Mutating a minibinder against a DUF6573 family protein

The target was a DUF6573 family protein from Armatimonas sp., and the sequence used here may be just one domain of it.

Target sequence: MYDDLIYSYTRAQAIEDGFLIEVGPIAQEAGYRVSVALTAELWGKLNAIPEDSVDSLEGRLWDLLFMGRFAAAVKARSYDSFEIFYEFLLQRNDLPARPDLIKVKMVAGPGDNGEPVITIMLPHED

The site combined a helical face, strand residues and nearby loops. It offered nonpolar side chains such as M67, F70, V74, F85 and L89, interspersed with charged ones such as D63, K75, E87 and R92. The binder was a 90-residue minibinder with a strand-rich fold.

Starting binder: NSLFTEFELGESSIYLLLLGDNVLAFVYDKKENKLEAYDGDKDEPIAEIDPDKPIDKEISVKLKGYSVKAKLEKDEESDKAILKVEIKKN

Here is the predicted structure of the unmutated complex.
Amino acid sequence: MYDDLIYSYTRAQAIEDGFLIEVGPIAQEAGYRVSVALTAELWGKLNAIPEDSVDSLEGRLWDLLFMGRFAAAVKARSYDSFEIFYEFLLQRNDLPARPDLIKVKMVAGPGDNGEPVITIMLPHED
Amino acid sequence: NSLFTEFELGESSIYLLLLGDNVLAFVYDKKENKLEAYDGDKDEPIAEIDPDKPIDKEISVKLKGYSVKAKLEKDEESDKAILKVEIKKN
């Protein structure tokens, strides 16, 4: 029997290569029960903290993950969507005149073994 | 004081605000031109714009420590819906 399988790029390989960053411990703290990873480009955006901000990477990451749970809960009522676009506003203090809006896409899908996993990325990423 | 922000609405239209300990989610249904507001992950909306009403498409929500007004406007140049949000800390 001829086998037409070709090499496929796995989630595990993407994590090893640094294209995906696993955020398991903090995602578990935020209530996720599946593997959660961010794309490198989104990770870079979270790291680009304005100089006059009181934010930290860990705080921005937690807010993104925490808000994603609520987006997923609300979107689950839409039946057939496994992609969720959400934006959030951080109002942790009263100093900023303009909020730092972060737009992301959350995708739920199968991992390398068919298990449910979540990938969070910038809206235009695939 | 008041904080103002805007969202340009697309086909997937969930917009979230973290206001102290409150999570406010706006969900826009483009086909029905209907905007709903949810308190976190609760099953029922706490406010909505009724497309059959003659007044402006505006939502007013009171949360612990915050008052939020949101309305839909059509951007005349792009013909896209804009969700305009005013947040007031009480």

Every structure and binding outcome described here was computed, and none was measured. Each variant was built on, and compared with, the best design so far, called the parent sequence. All mutations were in the binder. At the outset, the model could not place the binder on the target with confidence.

The first variant, E11D, was less likely to bind, by the model. It shortened an acidic loop side chain while keeping the charge. Neither version had a reliable pose, so contacts could not explain the drop, and the parent sequence stayed.

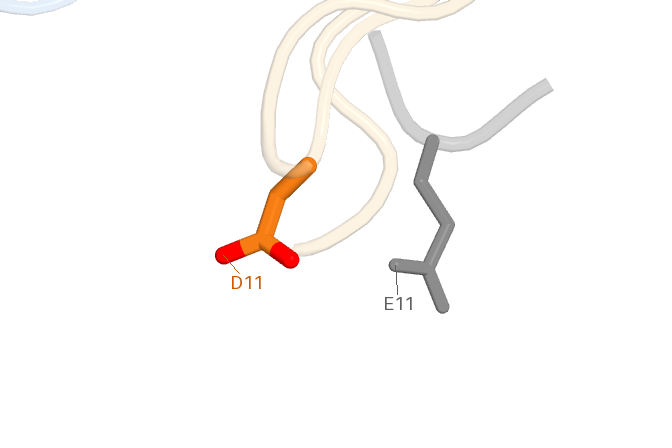
E11D, with the old binder laid onto the new pose and no target residue near enough to draw; close-ups show old side chains in gray, new ones in orange and target residues in blue. The close-ups each come from a single predicted structure, whose polar contacts are dashed; some don't hold up in repeat predictions, and the text doesn't count them.

V23L/D41K was computed to be unfavorable and was dropped. It enlarged a nonpolar side chain on the third strand and reversed a loop charge. The binding arrangement remained uncertain, and neither mutation could be blamed individually.

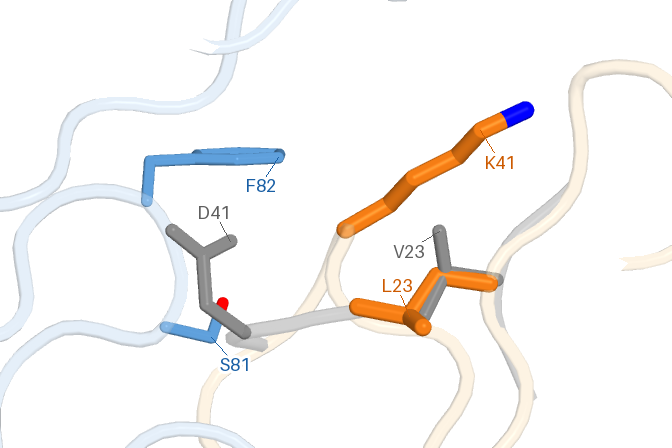
V23L/D41K with target S81 and F82, the old binder laid onto the new pose.

E6D/I14Q left the predicted likelihood of binding about the same. Shortening an acid on the first strand and making a second-strand position polar produced no dependable interface, so the parent sequence was retained.

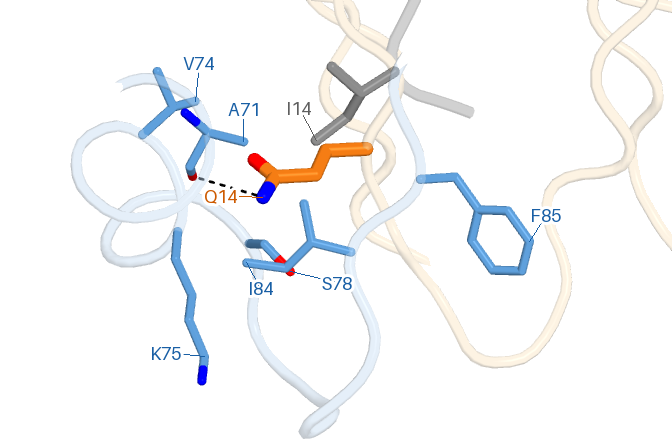
I14Q with target A71, V74, K75, S78, I84 and F85.

K42Q was computed to be roughly neutral. It removed a positive charge from a loop while keeping a long polar side chain. The binder's placement stayed unresolved, and the mutation was not kept.

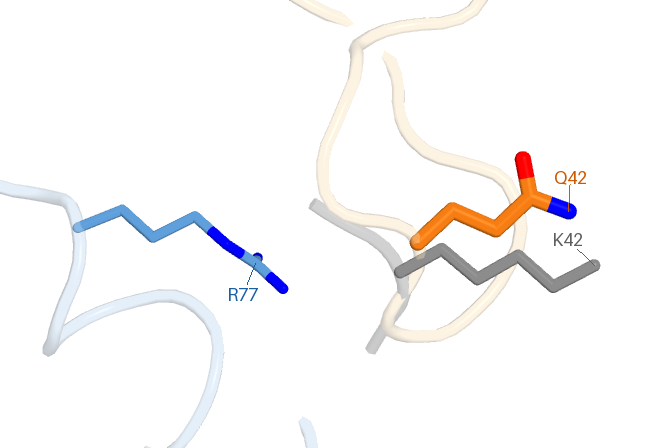
K42Q with target R77.

With V23Y/D41Y/D43Y, the binder was less likely to bind, by the model. Tyrosines can supply broad packing surfaces and hydrogen bonds, but adding them to the third strand and a loop, at the cost of two acids, yielded no trustworthy pose. The variant was discarded.

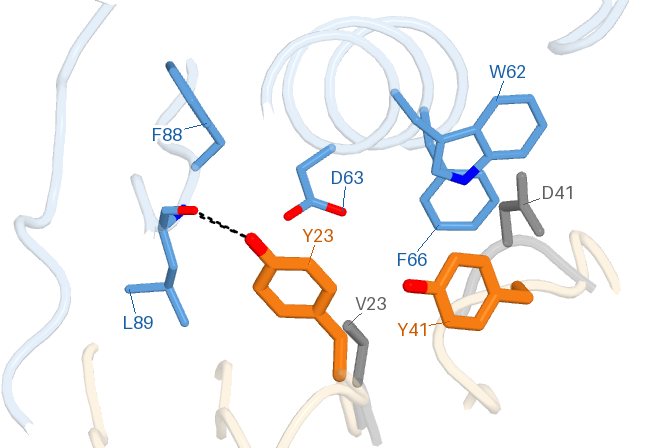
V23Y and D41Y with target W62, D63, F66, F88 and L89, the old binder laid onto the new pose.

S12L/V23W was also computed to be unfavorable and was set aside. It made a small polar loop residue hydrophobic and put a bulky indole ring on the third strand. There were no reliable contacts to show which mattered.

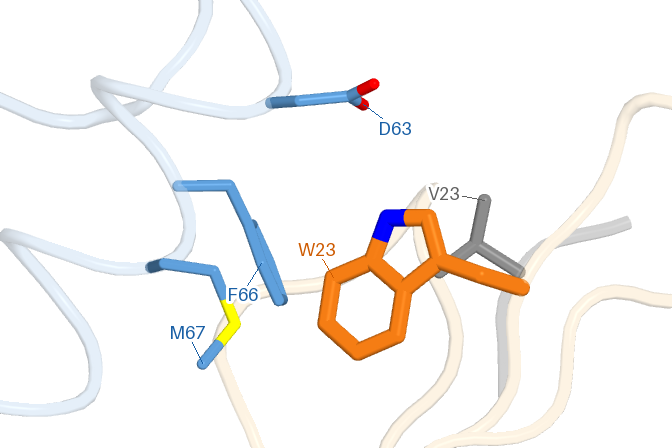
V23W with target D63, F66 and M67, the old binder laid onto the new pose.

F7R/Y15A lowered the modelled chance of binding. The first two strands each lost an aromatic ring, one to a positive charge and the other to a methyl group. With the pose still uncertain, the cause was unclear, and the parent sequence stood.

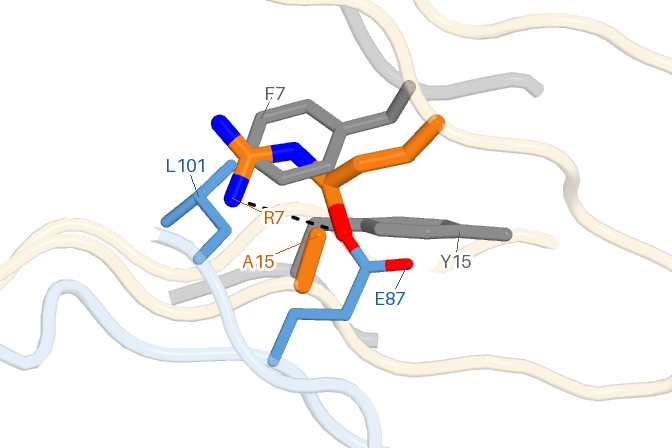
F7R/Y15A with target E87 and L101.

The model rated S12T/L16R/D43A as less likely to bind. This variant added a methyl group in one loop, placed a charge on the second strand and removed an acid from another loop. It found no convincing position on the target and was not carried forward.

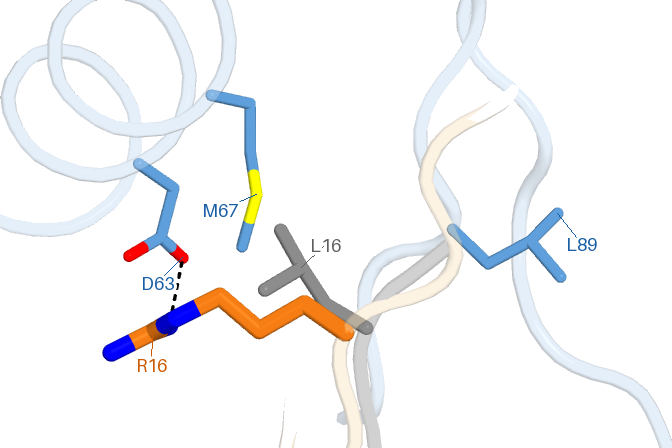
L16R with target D63, M67 and L89, the old binder laid onto the new pose.

L16V/A25K made little difference to predicted binding. Valine kept position 16 nonpolar, while lysine added length and charge to the third strand. No dependable pose emerged, and the parent sequence was unchanged.

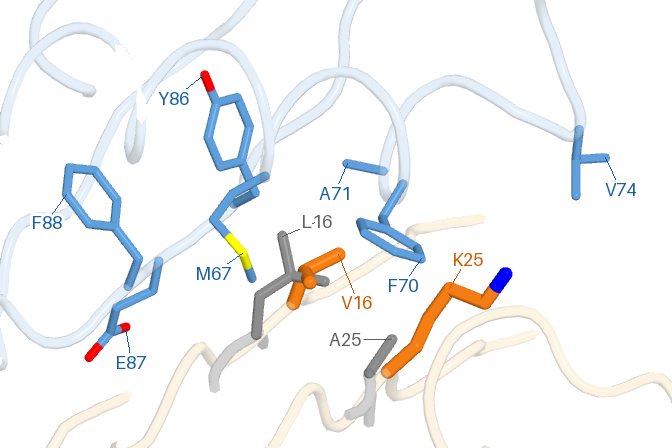
L16V/A25K with target M67, F70, A71, V74, Y86, E87 and F88.

L3F/S12I came out as unfavorable in the computation and was dropped. Both mutations added hydrophobic bulk, on the first strand and in the following loop, but the model still could not settle on an interface.

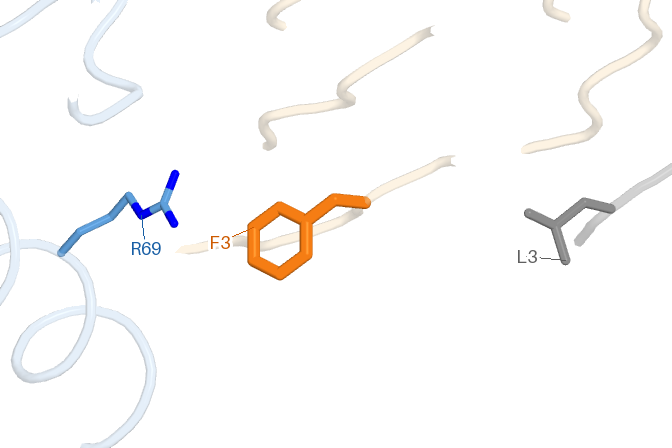
L3F with target R69, the old binder laid onto the new pose.

L16R on its own was less likely to bind, by the model, and was not kept. This isolated one mutation from the earlier triple and showed that arginine here was enough to worsen the prediction. Without a reliable pose, the structural reason remained open.

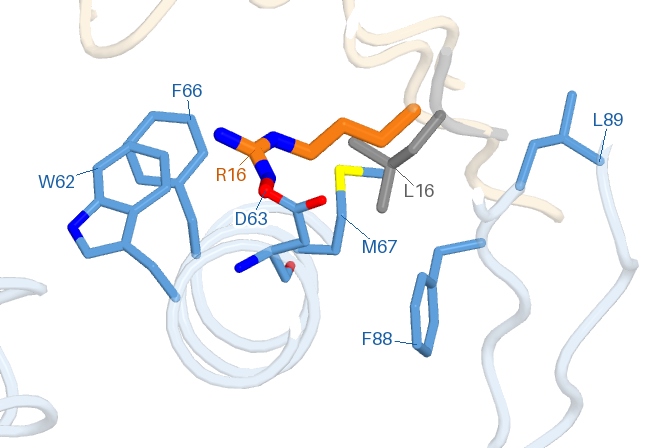
L16R with target W62, D63, F66, M67, F88 and L89, the old binder laid onto the new pose.

F7A was computed to be about neutral, so the parent sequence stayed. Removing this first-strand ring cost nothing evident, although a binder with no settled pose says little about what a side chain could do at an interface.

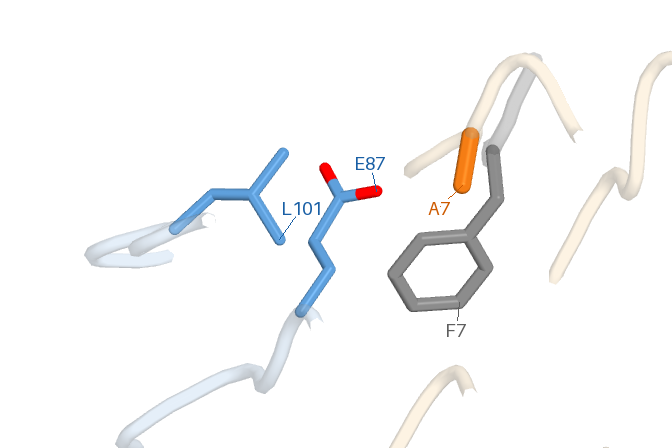
F7A with target E87 and L101.

L18R was far more likely to bind, by the model, and became the parent sequence. Where the leucine version had no reliable placement, the binder now docked with confidence. R18, on the second strand, formed a salt bridge with target D63 and packed against target D63 and M67. Arginine suits such a spot because its hydrocarbon stem can lie along a methionine while its charged tip reaches an acid. That pairing plausibly fixed the binder's position, despite the like charge of target R92 nearby. Further along the same strand, binder L16 made a backbone hydrogen bond with target E87, pairing strands across the interface.

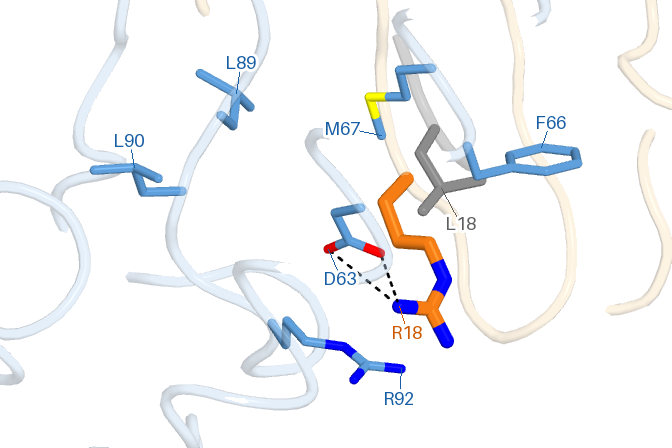
L18R with target D63, F66, M67, L89, L90 and R92.

L16Y/K89N was computed to be strongly unfavorable and was discarded. Binder L16 had packed against target M67 and Y86. The tyrosine kept M67 and the backbone bond to E87, but traded Y86 for target F66 and F88. On the eighth strand, binder K89 had formed a salt bridge with target D94 and touched L95, whereas the shorter, neutral asparagine kept only L95. Elsewhere, binder V23 lost target M67, and binder Y66 lost its hydrogen bond to target D94. Either crowding by the ring or the weakened hold on D94 could have been responsible, since the mutations were not tested separately.

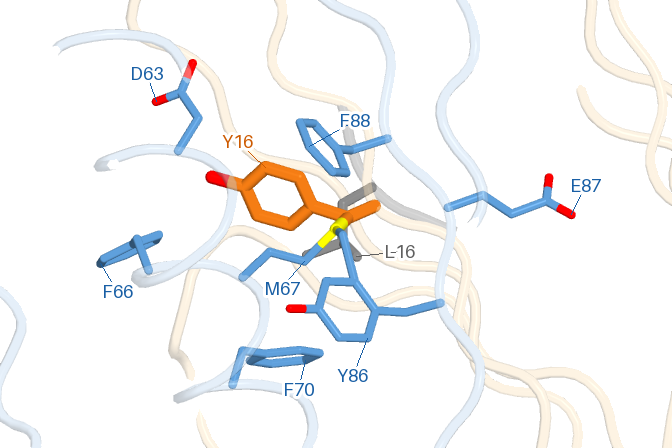
L16Y with target D63, F66, M67, F70, Y86, E87 and F88.

F7L/R18V made the binder much less likely to bind, by the model, and the parent sequence was kept. Binder F7 had rested against target E87 and L101, and R18 had paired with target D63. After the change, the model could no longer place the binder reliably. Valine, like the original leucine, cannot form a salt bridge, which made position 18 the likelier cause, though the smaller side chain at position 7 may have contributed.

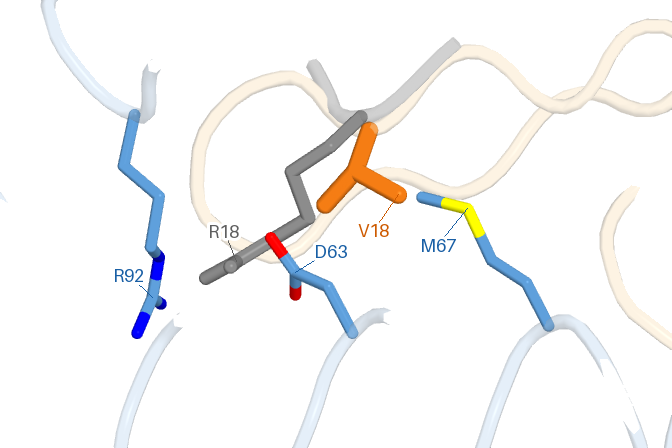
R18V with target D63, M67 and R92, the variant laid onto the earlier design's pose.

S12D/V27A was computed to be favorable and became the parent sequence. Binder S12 had packed against target F85, Y86 and E87 and hydrogen-bonded to E87. The aspartate gave up that arrangement and only grazed target K75, Y79 and F85. Position 27, on the third strand, brushed target V74 both before and after. The new packing came from neighboring residues, as binder S13 met target F85 and binder I14 met target V74. An acid at position 12 might have shifted the loop away from acidic E87 and toward basic K75, but the gain could only be credited to the pair.

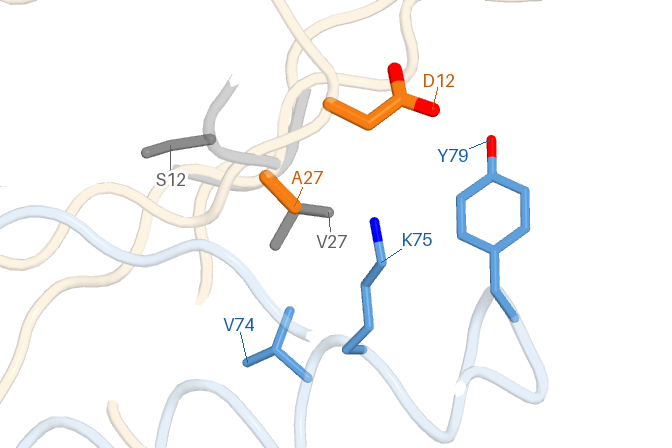
S12D/V27A with target V74, K75 and Y79, the old binder laid onto the new pose.

T5V/I14V/I87V was more likely to bind, by the model, and all three mutations were carried forward. On the first strand, binder T5 had touched target P99, while the similarly shaped but nonpolar valine packed against target L101. Binder V14 kept the isoleucine's contacts with target A71 and K75 and its backbone bonds to F85 and E87, but no longer reached V74. Binder position 87 stayed against target L95.

Other contacts shifted too. Binder E11 gained packing with target F85 and a salt bridge with K103, and binder D12 formed a salt bridge with target K75, while binder L16 lost contact with target F70. A slightly smaller side chain at position 14 may have let the adjacent loop settle against the lysines, but no variant isolated that effect.

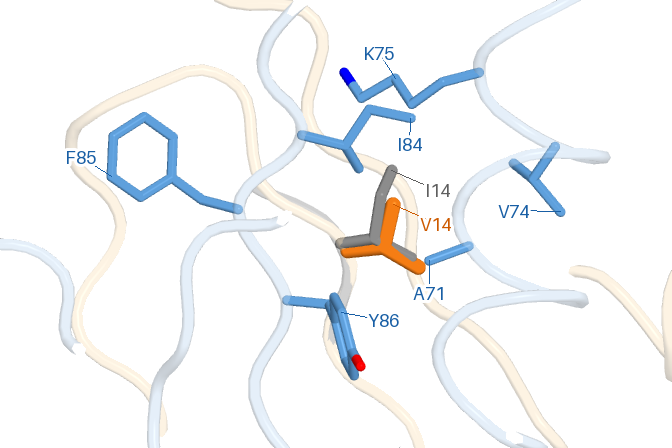
I14V with target A71, V74, K75, I84, F85 and Y86.

D41A left predicted binding essentially unchanged and was not adopted. Binder D41 had packed against target F70 and made a backbone hydrogen bond with target R77. The alanine had no consistent target contact, and the salt bridge between binder E11 and target K103 also disappeared. These losses had little computed cost, which suggested that those interactions were dispensable in this setting.

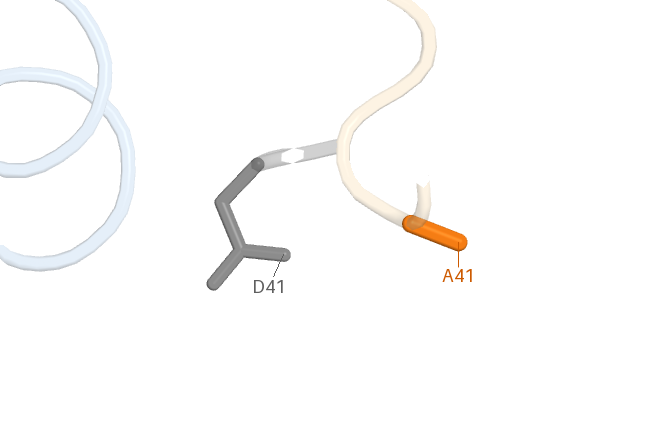
D41A, with the old binder laid onto the new pose and no target residue near enough to draw.

The best design overall carried T5V/S12D/I14V/L18R/V27A/I87V. By the model, it was far more likely to bind than the starting design, and its interface was predicted with confidence.

Final binder: NSLFVEFELGEDSVYLLRLGDNVLAFAYDKKENKLEAYDGDKDEPIAEIDPDKPIDKEISVKLKGYSVKAKLEKDEESDKAILKVEVKKN

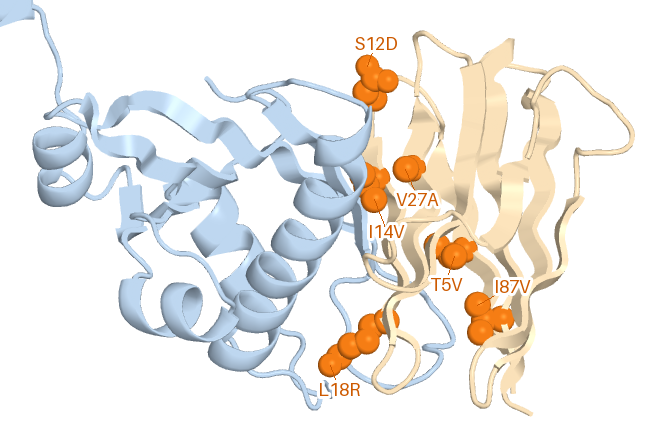
The final complex, with the target in pale blue, the binder in pale orange and side chains that differ from the start as orange spheres.

For this target, the predictions favored a binder strand that paired with the backbone at target F85 and E87, anchored by an arginine at binder position 18 facing target D63. That arginine had the clearest support from a single mutation. Along the strand, modest nonpolar side chains suited positions 14 and 16, with V14 against target A71 and K75, and L16 against target M67 and Y86.

Hydrophobic packing extended the modelled interface. Binder V23 covered target F66, M67 and F70, binder L3 met target L89, L95, P96 and P99, and binder V5 and F7 met target L101. Complementary charges lay around this packing, with binder D12 facing target K75 and binder K89, supported by Y66, facing target D94. The contacts of binder D41 and the salt bridge from binder E11 to target K103 appeared less important.

The predictions argued against a plain hydrophobic residue at binder position 18 and against arginine at position 16, although the latter was tested only before a reliable pose emerged. They also suggested caution with tyrosine at 16, loss of the lysine at 89, larger side chains at 23 and added hydrophobic bulk at 12, each of which was computed to be unfavorable only in combination with other mutations.